Binder design against a Moorellaceae phage integrase domain protein

The target was a phage integrase N-terminal SAM-like domain-containing protein from Moorellaceae, of which the sequence used may represent a single domain. Its binding site was a largely helical surface combining hydrophobic, polar and charged side chains. All structures and binding outcomes described here were computed rather than measured.

Target sequence: MTGIERNLVIQFEKIAKHVRENSFQSRKRYRWIFIQFLKFVAITYRLQNIKNLAEKHVIAYVTKLIDENKAQSTILSHLSVIRFYFTKIGLPEIAPNQEIFTMSKTLTKK

Starting binder sequence: MSEAAAELLRRLREKLDEGERLLEENAPESSASSVVFDAIMLYLSMDDGSDEEVRELFRRLRRLLRRYPRRWRRQ

The two are predicted to dock like this:
Amino acid sequence: MTGIERNLVIQFEKIAKHVRENSFQSRKRYRWIFIQFLKFVAITYRLQNIKNLAEKHVIAYVTKLIDENKAQSTILSHLSVIRFYFTKIGLPEIAPNQEIFTMSKTLTKK
Amino acid sequence: MSEAAAELLRRLREKLDEGERLLEENAPESSASSVVFDAIMLYLSMDDGSDEEVRELFRRLRRLLRRYPRRWRRQ
């Protein structure tokens, strides 16, 4: 793990240790997912400050997962975790337009 | 194809058209990222199925996404 990666992970861990929502096992998996996202952003953007995370970094990460042929359900799980932690570290919420959000929820059930 | 699936496909096509236009016009990152994120959410809501039209739109999405990080990463 590079120094840039370690720096972002340390910043996240300082915040995440105070997040007590969800079961103990869920928190462990959620933290692992978010750390994967942070490692990607650290290398790709050389991001130094966790507060500079933005929607473009999330889109780039999802693009990587799509390119790796990850299942849509896997990508959705990662995105849900990323959106959750954005709110916990004080970043603006990442959500689709309301029309798309409503359509997405309703129609994913088929 | 169901009416619901057809609506998703039409909306995805609209978002891809807009995203591609924004890239060609050098639009601000904030405008383009919103459109691209909407396209991703529509993609994640759709069954990949066997429909060739759906697969074509997914190929368009992959192309758009590869251009998006390269184009706006440096702005």

The 75-residue minibinder engaged the site mainly through its second helix, flanked by its first and third. Each variant was made from, and compared with, the best design so far, termed the incumbent. Throughout, mutated residues belong to the binder and their contact partners to the target.

The first variant, p.Leu42Arg + p.Arg66Val, replaced a second-helix leucine resting on target Ile100 and a third-helix arginine grazing Asp67. Its predicted effect was to reduce binding sharply. No reliable complex emerged. A charge beside Ile100 may have been unfavorable, although the two mutations could not be separated.

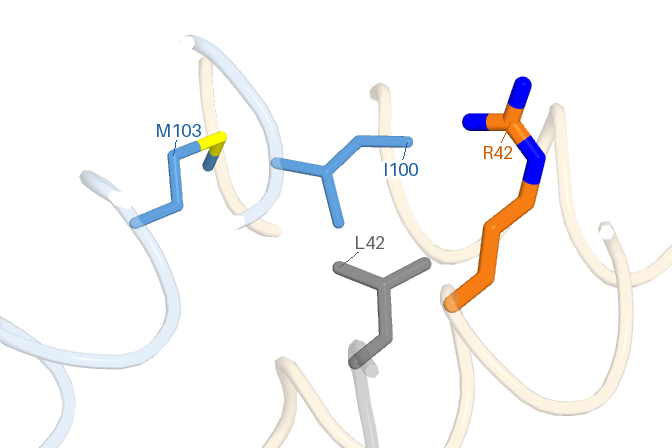
The p.Leu42Arg site with target Ile100 and Met103, showing the old side chain in gray, the new in orange and target residues in blue. Each close-up shows one of several predicted models, with close polar atoms joined by dashes; the discussion ignores those that don't recur across predictions.

In p.Arg66Asp + p.Tyr68Asn, the same arginine was changed along with a third-helix tyrosine lying against target Lys56 and Ile59. Introducing the pair brought a steep decline in predicted binding. The binder could not be placed with confidence, perhaps because aspartate repelled Asp67 or asparagine covered too little of Ile59.

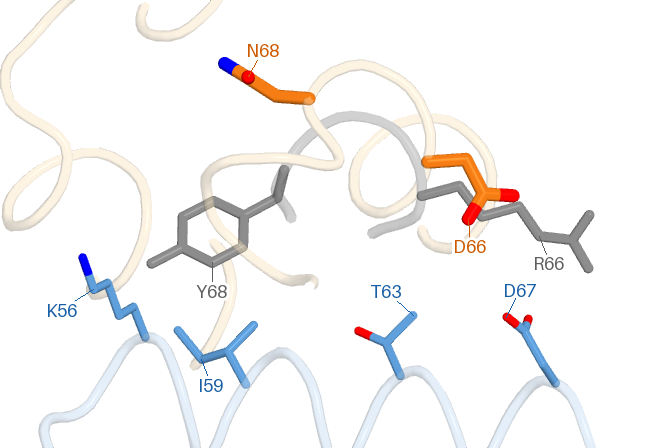
Mutations p.Tyr68Asn and p.Arg66Asp, laid onto the earlier pose, with target Lys56, Ile59, Thr63 and Asp67.

The variant p.Arg62Met + p.Tyr68Met again removed that tyrosine, together with a third-helix arginine that lay against target Ile66 and hydrogen-bonded to its backbone. This binder was predicted to underperform the incumbent by a wide margin. Its position was likewise unresolved. Methionine offers neither arginine's hydrogen-bond donors nor a flat ring, and either loss could have mattered.

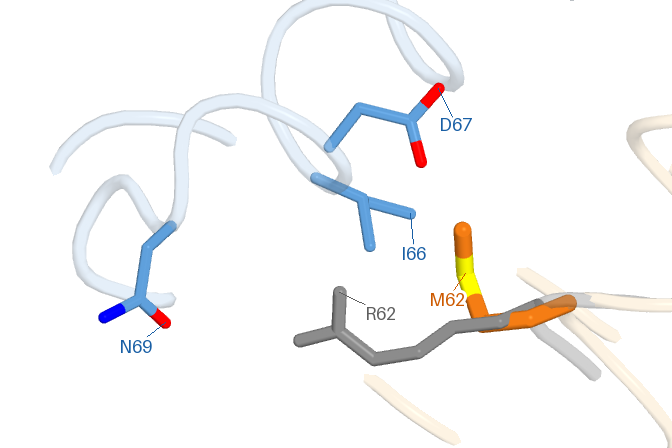
The p.Arg62Met site with target Ile66, Asp67 and Asn69.

In p.Phe37Met + p.Arg73Pro, the second-helix phenylalanine had contacted target Ile59, Leu79, Ile94, Ala95 and Pro96, while the loop arginine had brushed Thr44. Once these mutations were introduced, the modelled interaction strengthened, and the variant became the incumbent. Binder Met37 kept Ile59, Ile94 and Ala95 and added Glu55 and Val58; Pro73 had no persistent partner. Binder Met41 also reached target Phe101, though contacts with Asn97, Met103 and Leu107 were lost. A flexible side chain may have fitted this hollow better than a rigid ring, but proline's contribution was not isolated.

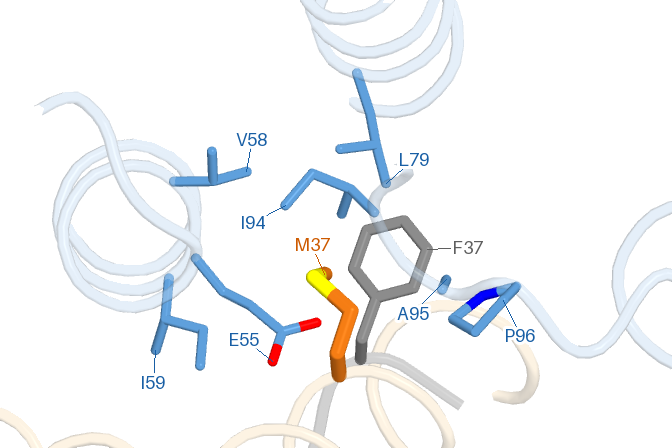
The p.Phe37Met site with target Glu55, Val58, Ile59, Leu79, Ile94, Ala95 and Pro96.

The binder was next altered by p.Ser45Met + p.Trp72Gln, at a second-helix serine now lacking a stable contact and a loop tryptophan skimming target Tyr45. Its predicted grip stayed about as it was, and the incumbent was retained. Binder Met45 met target Ser104, Gln72 of the binder found no lasting partner, and Met41 lost target Phe101, suggesting an exchange of minor contacts.

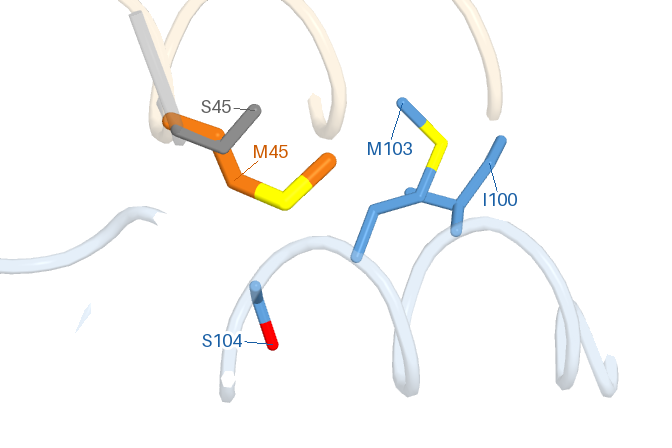
The p.Ser45Met site with target Ile100, Met103 and Ser104.

The pair p.Ala4Arg + p.Tyr43Trp changed a first-helix alanine, by then without a steady partner, and a second-helix tyrosine that touched target Ile66 and Gln72 and made a backbone hydrogen bond to the latter. It was predicted to benefit binding and was carried forward. Binder Trp43 preserved those interactions and extended to Ile75, whereas Arg4 remained unengaged. The larger ring, covering more hydrophobic surface, was the likelier cause.

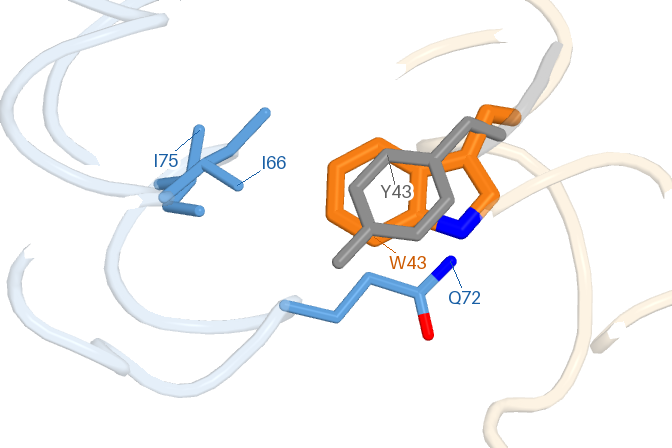
The p.Tyr43Trp site with target Ile66, Gln72 and Ile75.

In p.Ser33His + p.Leu65Met, the second-helix serine had hydrogen-bonded to target Glu55 and the third-helix leucine had rested on Thr63. The modelled effect was to reduce binding. Binder His33 lay against Lys56 and Ile59 instead, while Met65 spread across Val62, Thr63 and Ile66. The added packing may not have compensated for a bulky ring displacing serine's interaction with Glu55.

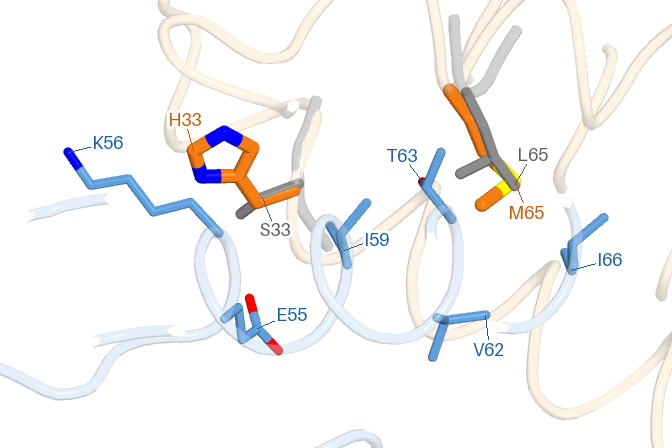
Mutations p.Leu65Met and p.Ser33His with target Glu55, Lys56, Ile59, Val62, Thr63 and Ile66.

The variant p.Ser34His + p.Trp43Asn replaced a second-helix serine, which had a backbone hydrogen bond to target Glu55, and the tryptophan spanning Ile66, Gln72 and Ile75. Introducing them gave a decline in predicted binding. Binder His34 added another hydrogen bond to Glu55, but Asn43 retained only the backbone bond to Gln72, and binder Phe58 lost Ile66. Uncovering the two isoleucines probably outweighed the polar gain.

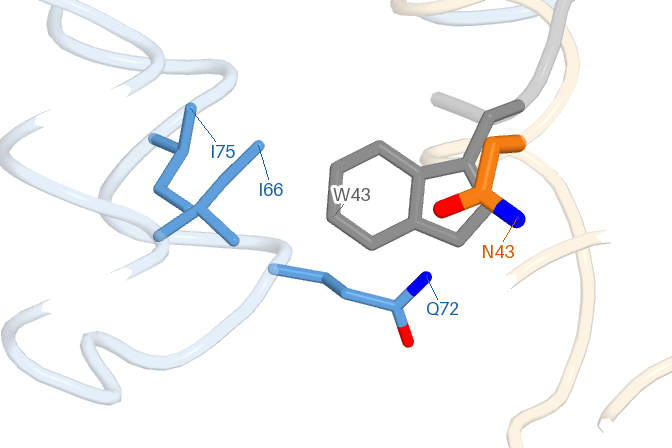
The p.Trp43Asn site with target Ile66, Gln72 and Ile75.

In p.Leu42Lys + p.Arg62Ala, the leucine had no consistent contact in this incumbent, while the arginine still leaned on target Ile66. The resulting binder fell far short of the incumbent in predicted binding. It shifted on the target, with Lys42 unengaged, Ala62 only grazing Thr63, and binder Met37 parted from Leu79. Lost support at Ile66 or the new charge could have unsettled the arrangement.

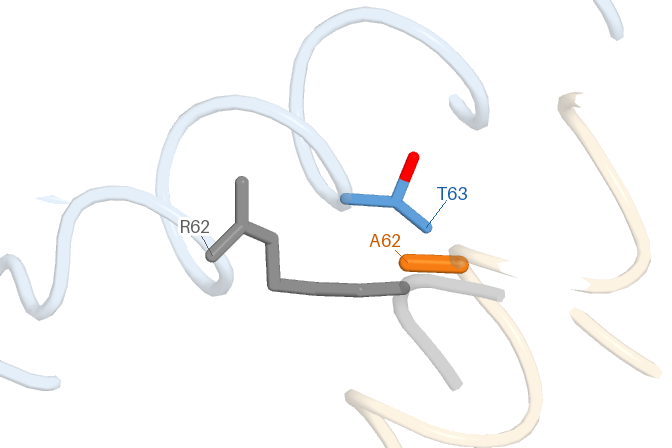
The p.Arg62Ala site with target Thr63, the old binder laid onto the new pose.

The pair p.Asp38Pro + p.Trp43Thr acted on the second helix, where the aspartate touched target Gln98 and the tryptophan covered Ile66, Gln72 and Ile75. With both introduced, the modelled interaction weakened greatly. No dependable binding arrangement was found. Proline tends to disrupt helices and threonine is far smaller than tryptophan, so both plausibly contributed.

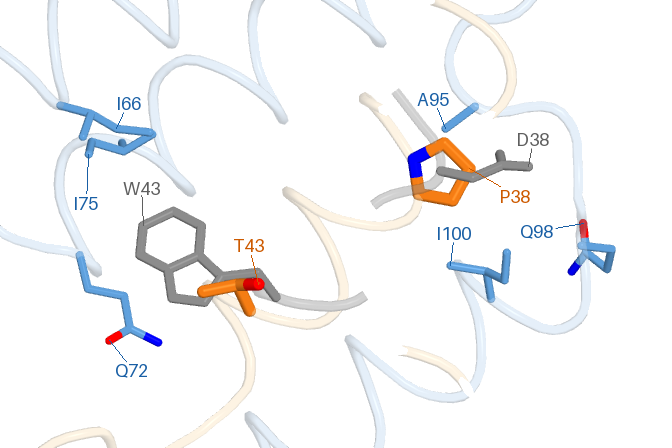
Mutations p.Trp43Thr and p.Asp38Pro with target Ile66, Gln72, Ile75, Ala95, Gln98 and Ile100.

The same two residues, with the same contacts, were altered by p.Asp38Glu + p.Trp43Phe. The predicted grip was thereby loosened. Binder Glu38 held no regular contact, and Phe43 kept Ile66 and Gln72 but missed Ile75, as tyrosine had. This again suggested that tryptophan's reach mattered, although binder Met37 also lost Leu79.

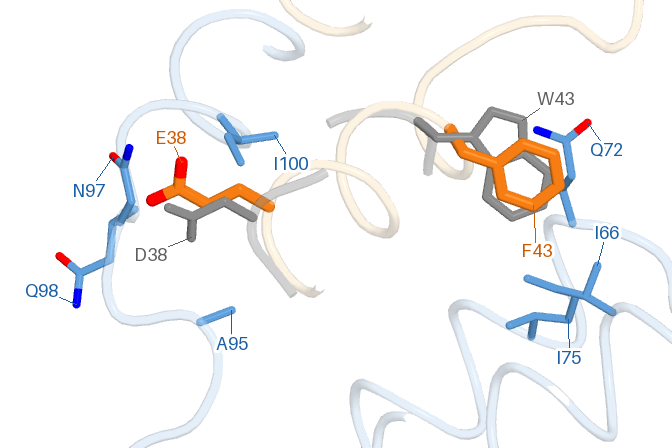
Mutations p.Trp43Phe and p.Asp38Glu with target Ile66, Gln72, Ile75, Ala95, Asn97, Gln98 and Ile100.

In p.Met41Asp + p.Pro69Val, the second-helix methionine had lain against target Leu79, Ala95 and Phe101, while the third-helix proline had no stable partner. The combination was predicted to be beneficial and became the incumbent. The binder repositioned, with Asp41 forming a salt bridge to Arg83 and touching Pro96, Val69 resting on Ala60 and Thr63, and Arg11 hydrogen-bonding to the backbone of target Ile100. Charge pairing, new hydrophobic contact and removal of a helix proline could each have helped.

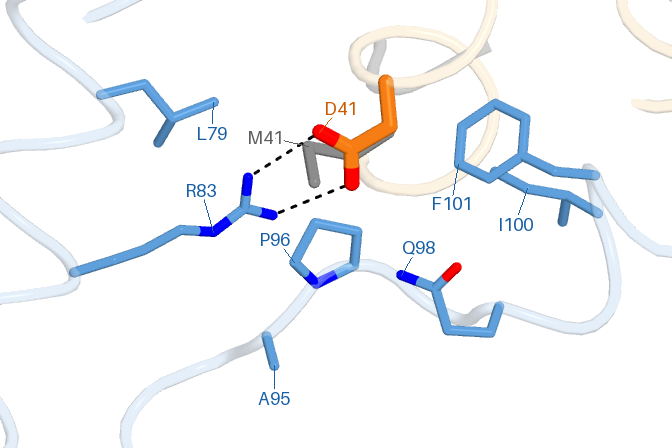
The p.Met41Asp site with target Leu79, Arg83, Ala95, Pro96, Gln98, Ile100 and Phe101.

The variant p.Leu42Phe + p.Arg74Lys changed the leucine, now against target Ile100 and Phe101, and a loop arginine near the similarly charged Arg46. It did essentially nothing to predicted binding and was set aside. Binder Phe42 kept Ile100, Lys74 brushed Tyr45, and Arg11 traded Ile100 for a salt bridge with Glu99. Position 42 thus appeared to accept another hydrophobic residue, whereas both variants placing a positive charge there had fared badly.

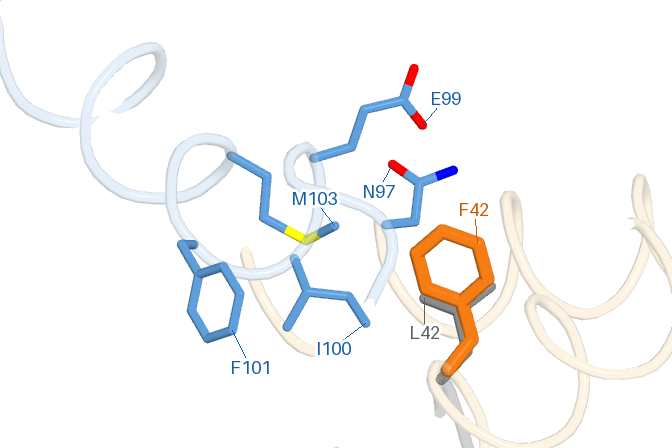
The p.Leu42Phe site with target Asn97, Glu99, Ile100, Phe101 and Met103.

In p.Arg4Ala + p.Ser45Thr, the arginine had skimmed target Phe101 and the serine had rested against it. Introducing them produced no appreciable shift in predicted binding. Binder Ala4 grazed Met103 and Thr45 maintained the Phe101 contact. The apparent dispensability of Arg4 supported tryptophan as the source of their earlier joint gain.

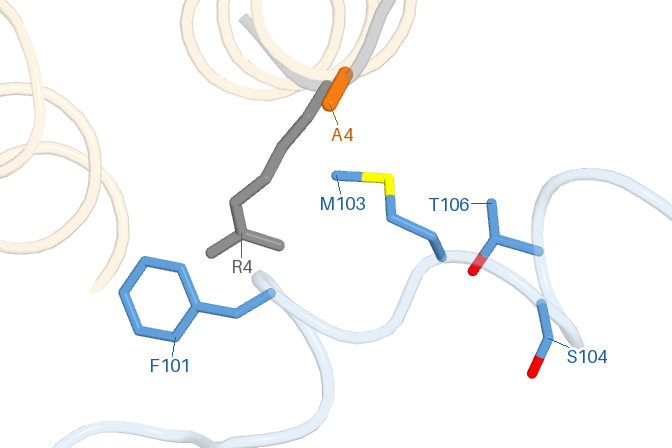
The p.Arg4Ala site with target Phe101, Met103, Ser104 and Thr106.

The pair p.Arg4Asp + p.Phe58Met reversed the charge of that arginine and replaced a third-helix phenylalanine contacting target Ile66. This binder roughly matched the incumbent in predicted binding and was not adopted. Its Asp4 only brushed Met103, while Met58 still met Ile66. Position 4 seemed peripheral, and methionine apparently supplied enough hydrophobic surface at 58.

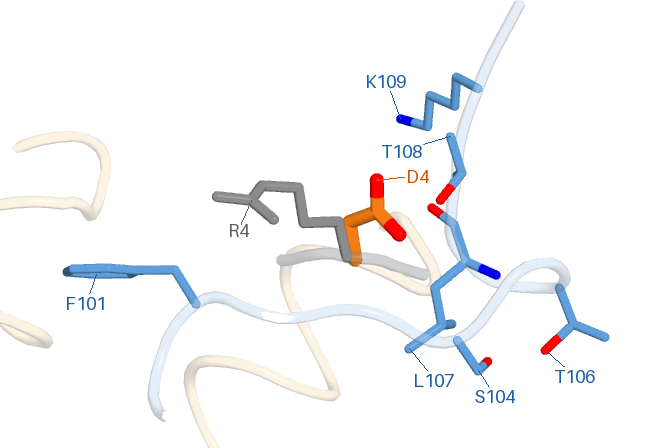
The p.Arg4Asp site with target Phe101, Ser104, Thr106, Leu107, Thr108 and Lys109.

In p.Met37Glu + p.Pro73Glu, the methionine had contacted target Glu55, Ile59 and Leu79, and the proline had grazed Thr44 and Tyr45. Once the glutamates were introduced, the modelled interaction weakened. Binder Glu37 formed a salt bridge with Arg83 but sat near the negative Glu55 and gave up Ile59 and Leu79; Glu73 lay against Tyr45. Repulsion and lost hydrophobic contact probably cost more than the bridge returned.

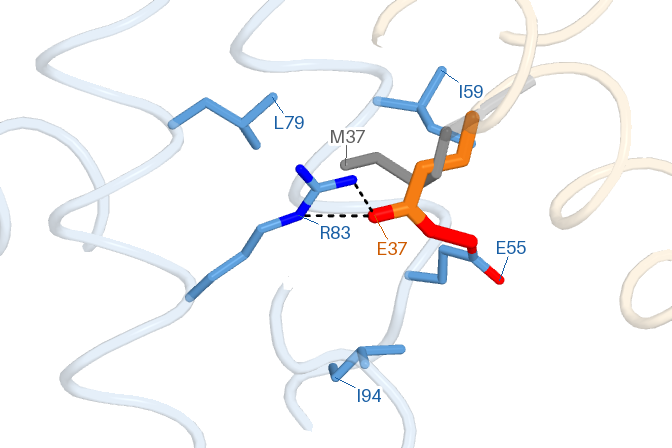
The p.Met37Glu site with target Glu55, Ile59, Leu79, Arg83 and Ile94.

The binder was altered by p.Ser33Ala + p.Tyr68Phe, removing hydroxyls from a serine now simply touching target Glu55 and the tyrosine over Lys56 and Ile59. Its predicted grip was kept much as it was. Both replacements preserved the contacts, implying that neither hydroxyl was needed in this pose.

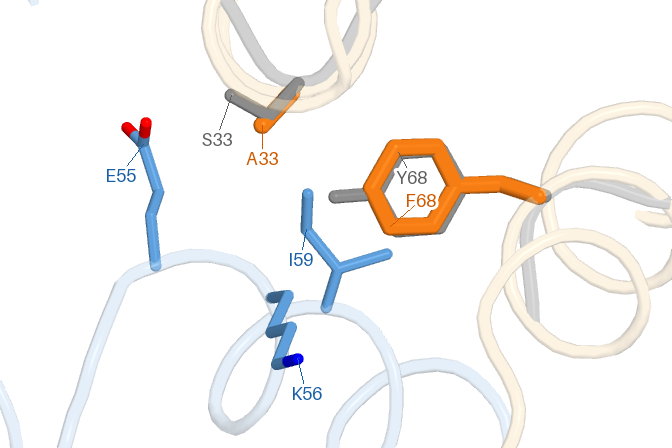
Mutations p.Tyr68Phe and p.Ser33Ala with target Glu55, Lys56 and Ile59.

The pair p.Leu65Met + p.Tyr68His changed the leucine on target Thr63 and the same tyrosine. It was predicted to be about neutral for binding, and the incumbent stood. Binder Met65 extended over Ile59, Val62, Thr63 and Ile66, while His68 made only glancing contact with Lys56 and Ile59. These changes may have offset each other. Tolerance of Met65 here also pointed, tentatively, to His33 as the earlier liability.

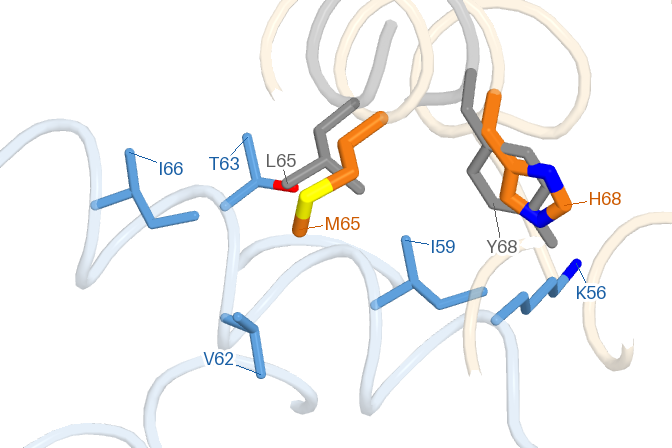
Mutations p.Leu65Met and p.Tyr68His with target Lys56, Ile59, Val62, Thr63 and Ile66.

The best design overall carried p.Ala4Arg + p.Phe37Met + p.Met41Asp + p.Tyr43Trp + p.Pro69Val + p.Arg73Pro. It was predicted to bind far better than the starting binder, with a confidently modelled interface.

Final binder sequence: MSERAAELLRRLREKLDEGERLLEENAPESSASSVVMDAIDLWLSMDDGSDEEVRELFRRLRRLLRRYVRRWPRQ

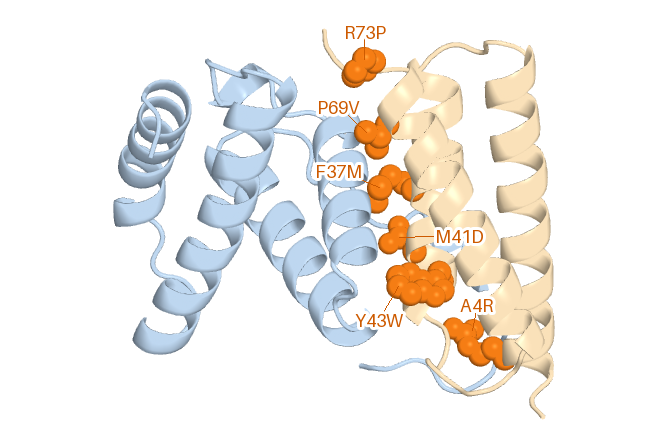
The final complex, with the target in pale blue, the binder in pale orange and side chains differing from the start as orange spheres.

Although every mutation was tested in a pair, the predictions favored a consistent interface centered on the second helix. They preferred a flexible hydrophobic residue at binder position 37 against target Ile59 and Leu79, aspartate at 41 facing Arg83, a hydrophobic residue at 42 by Ile100, and tryptophan at 43 reaching Gln72 and Ile75. On the third helix they favored arginine at 62 beside target Ile66, an aromatic ring at 68 over Lys56 and Ile59, and valine at 69 against Ala60 and Thr63. Binder positions 4, 45 and 74 tolerated the substitutions tried. The predictions argued against a bulky residue at 33, negative charge at 37, proline at 38, positive charge at 42, smaller side chains at 43, and removal of the arginine at 62 or the ring at 68.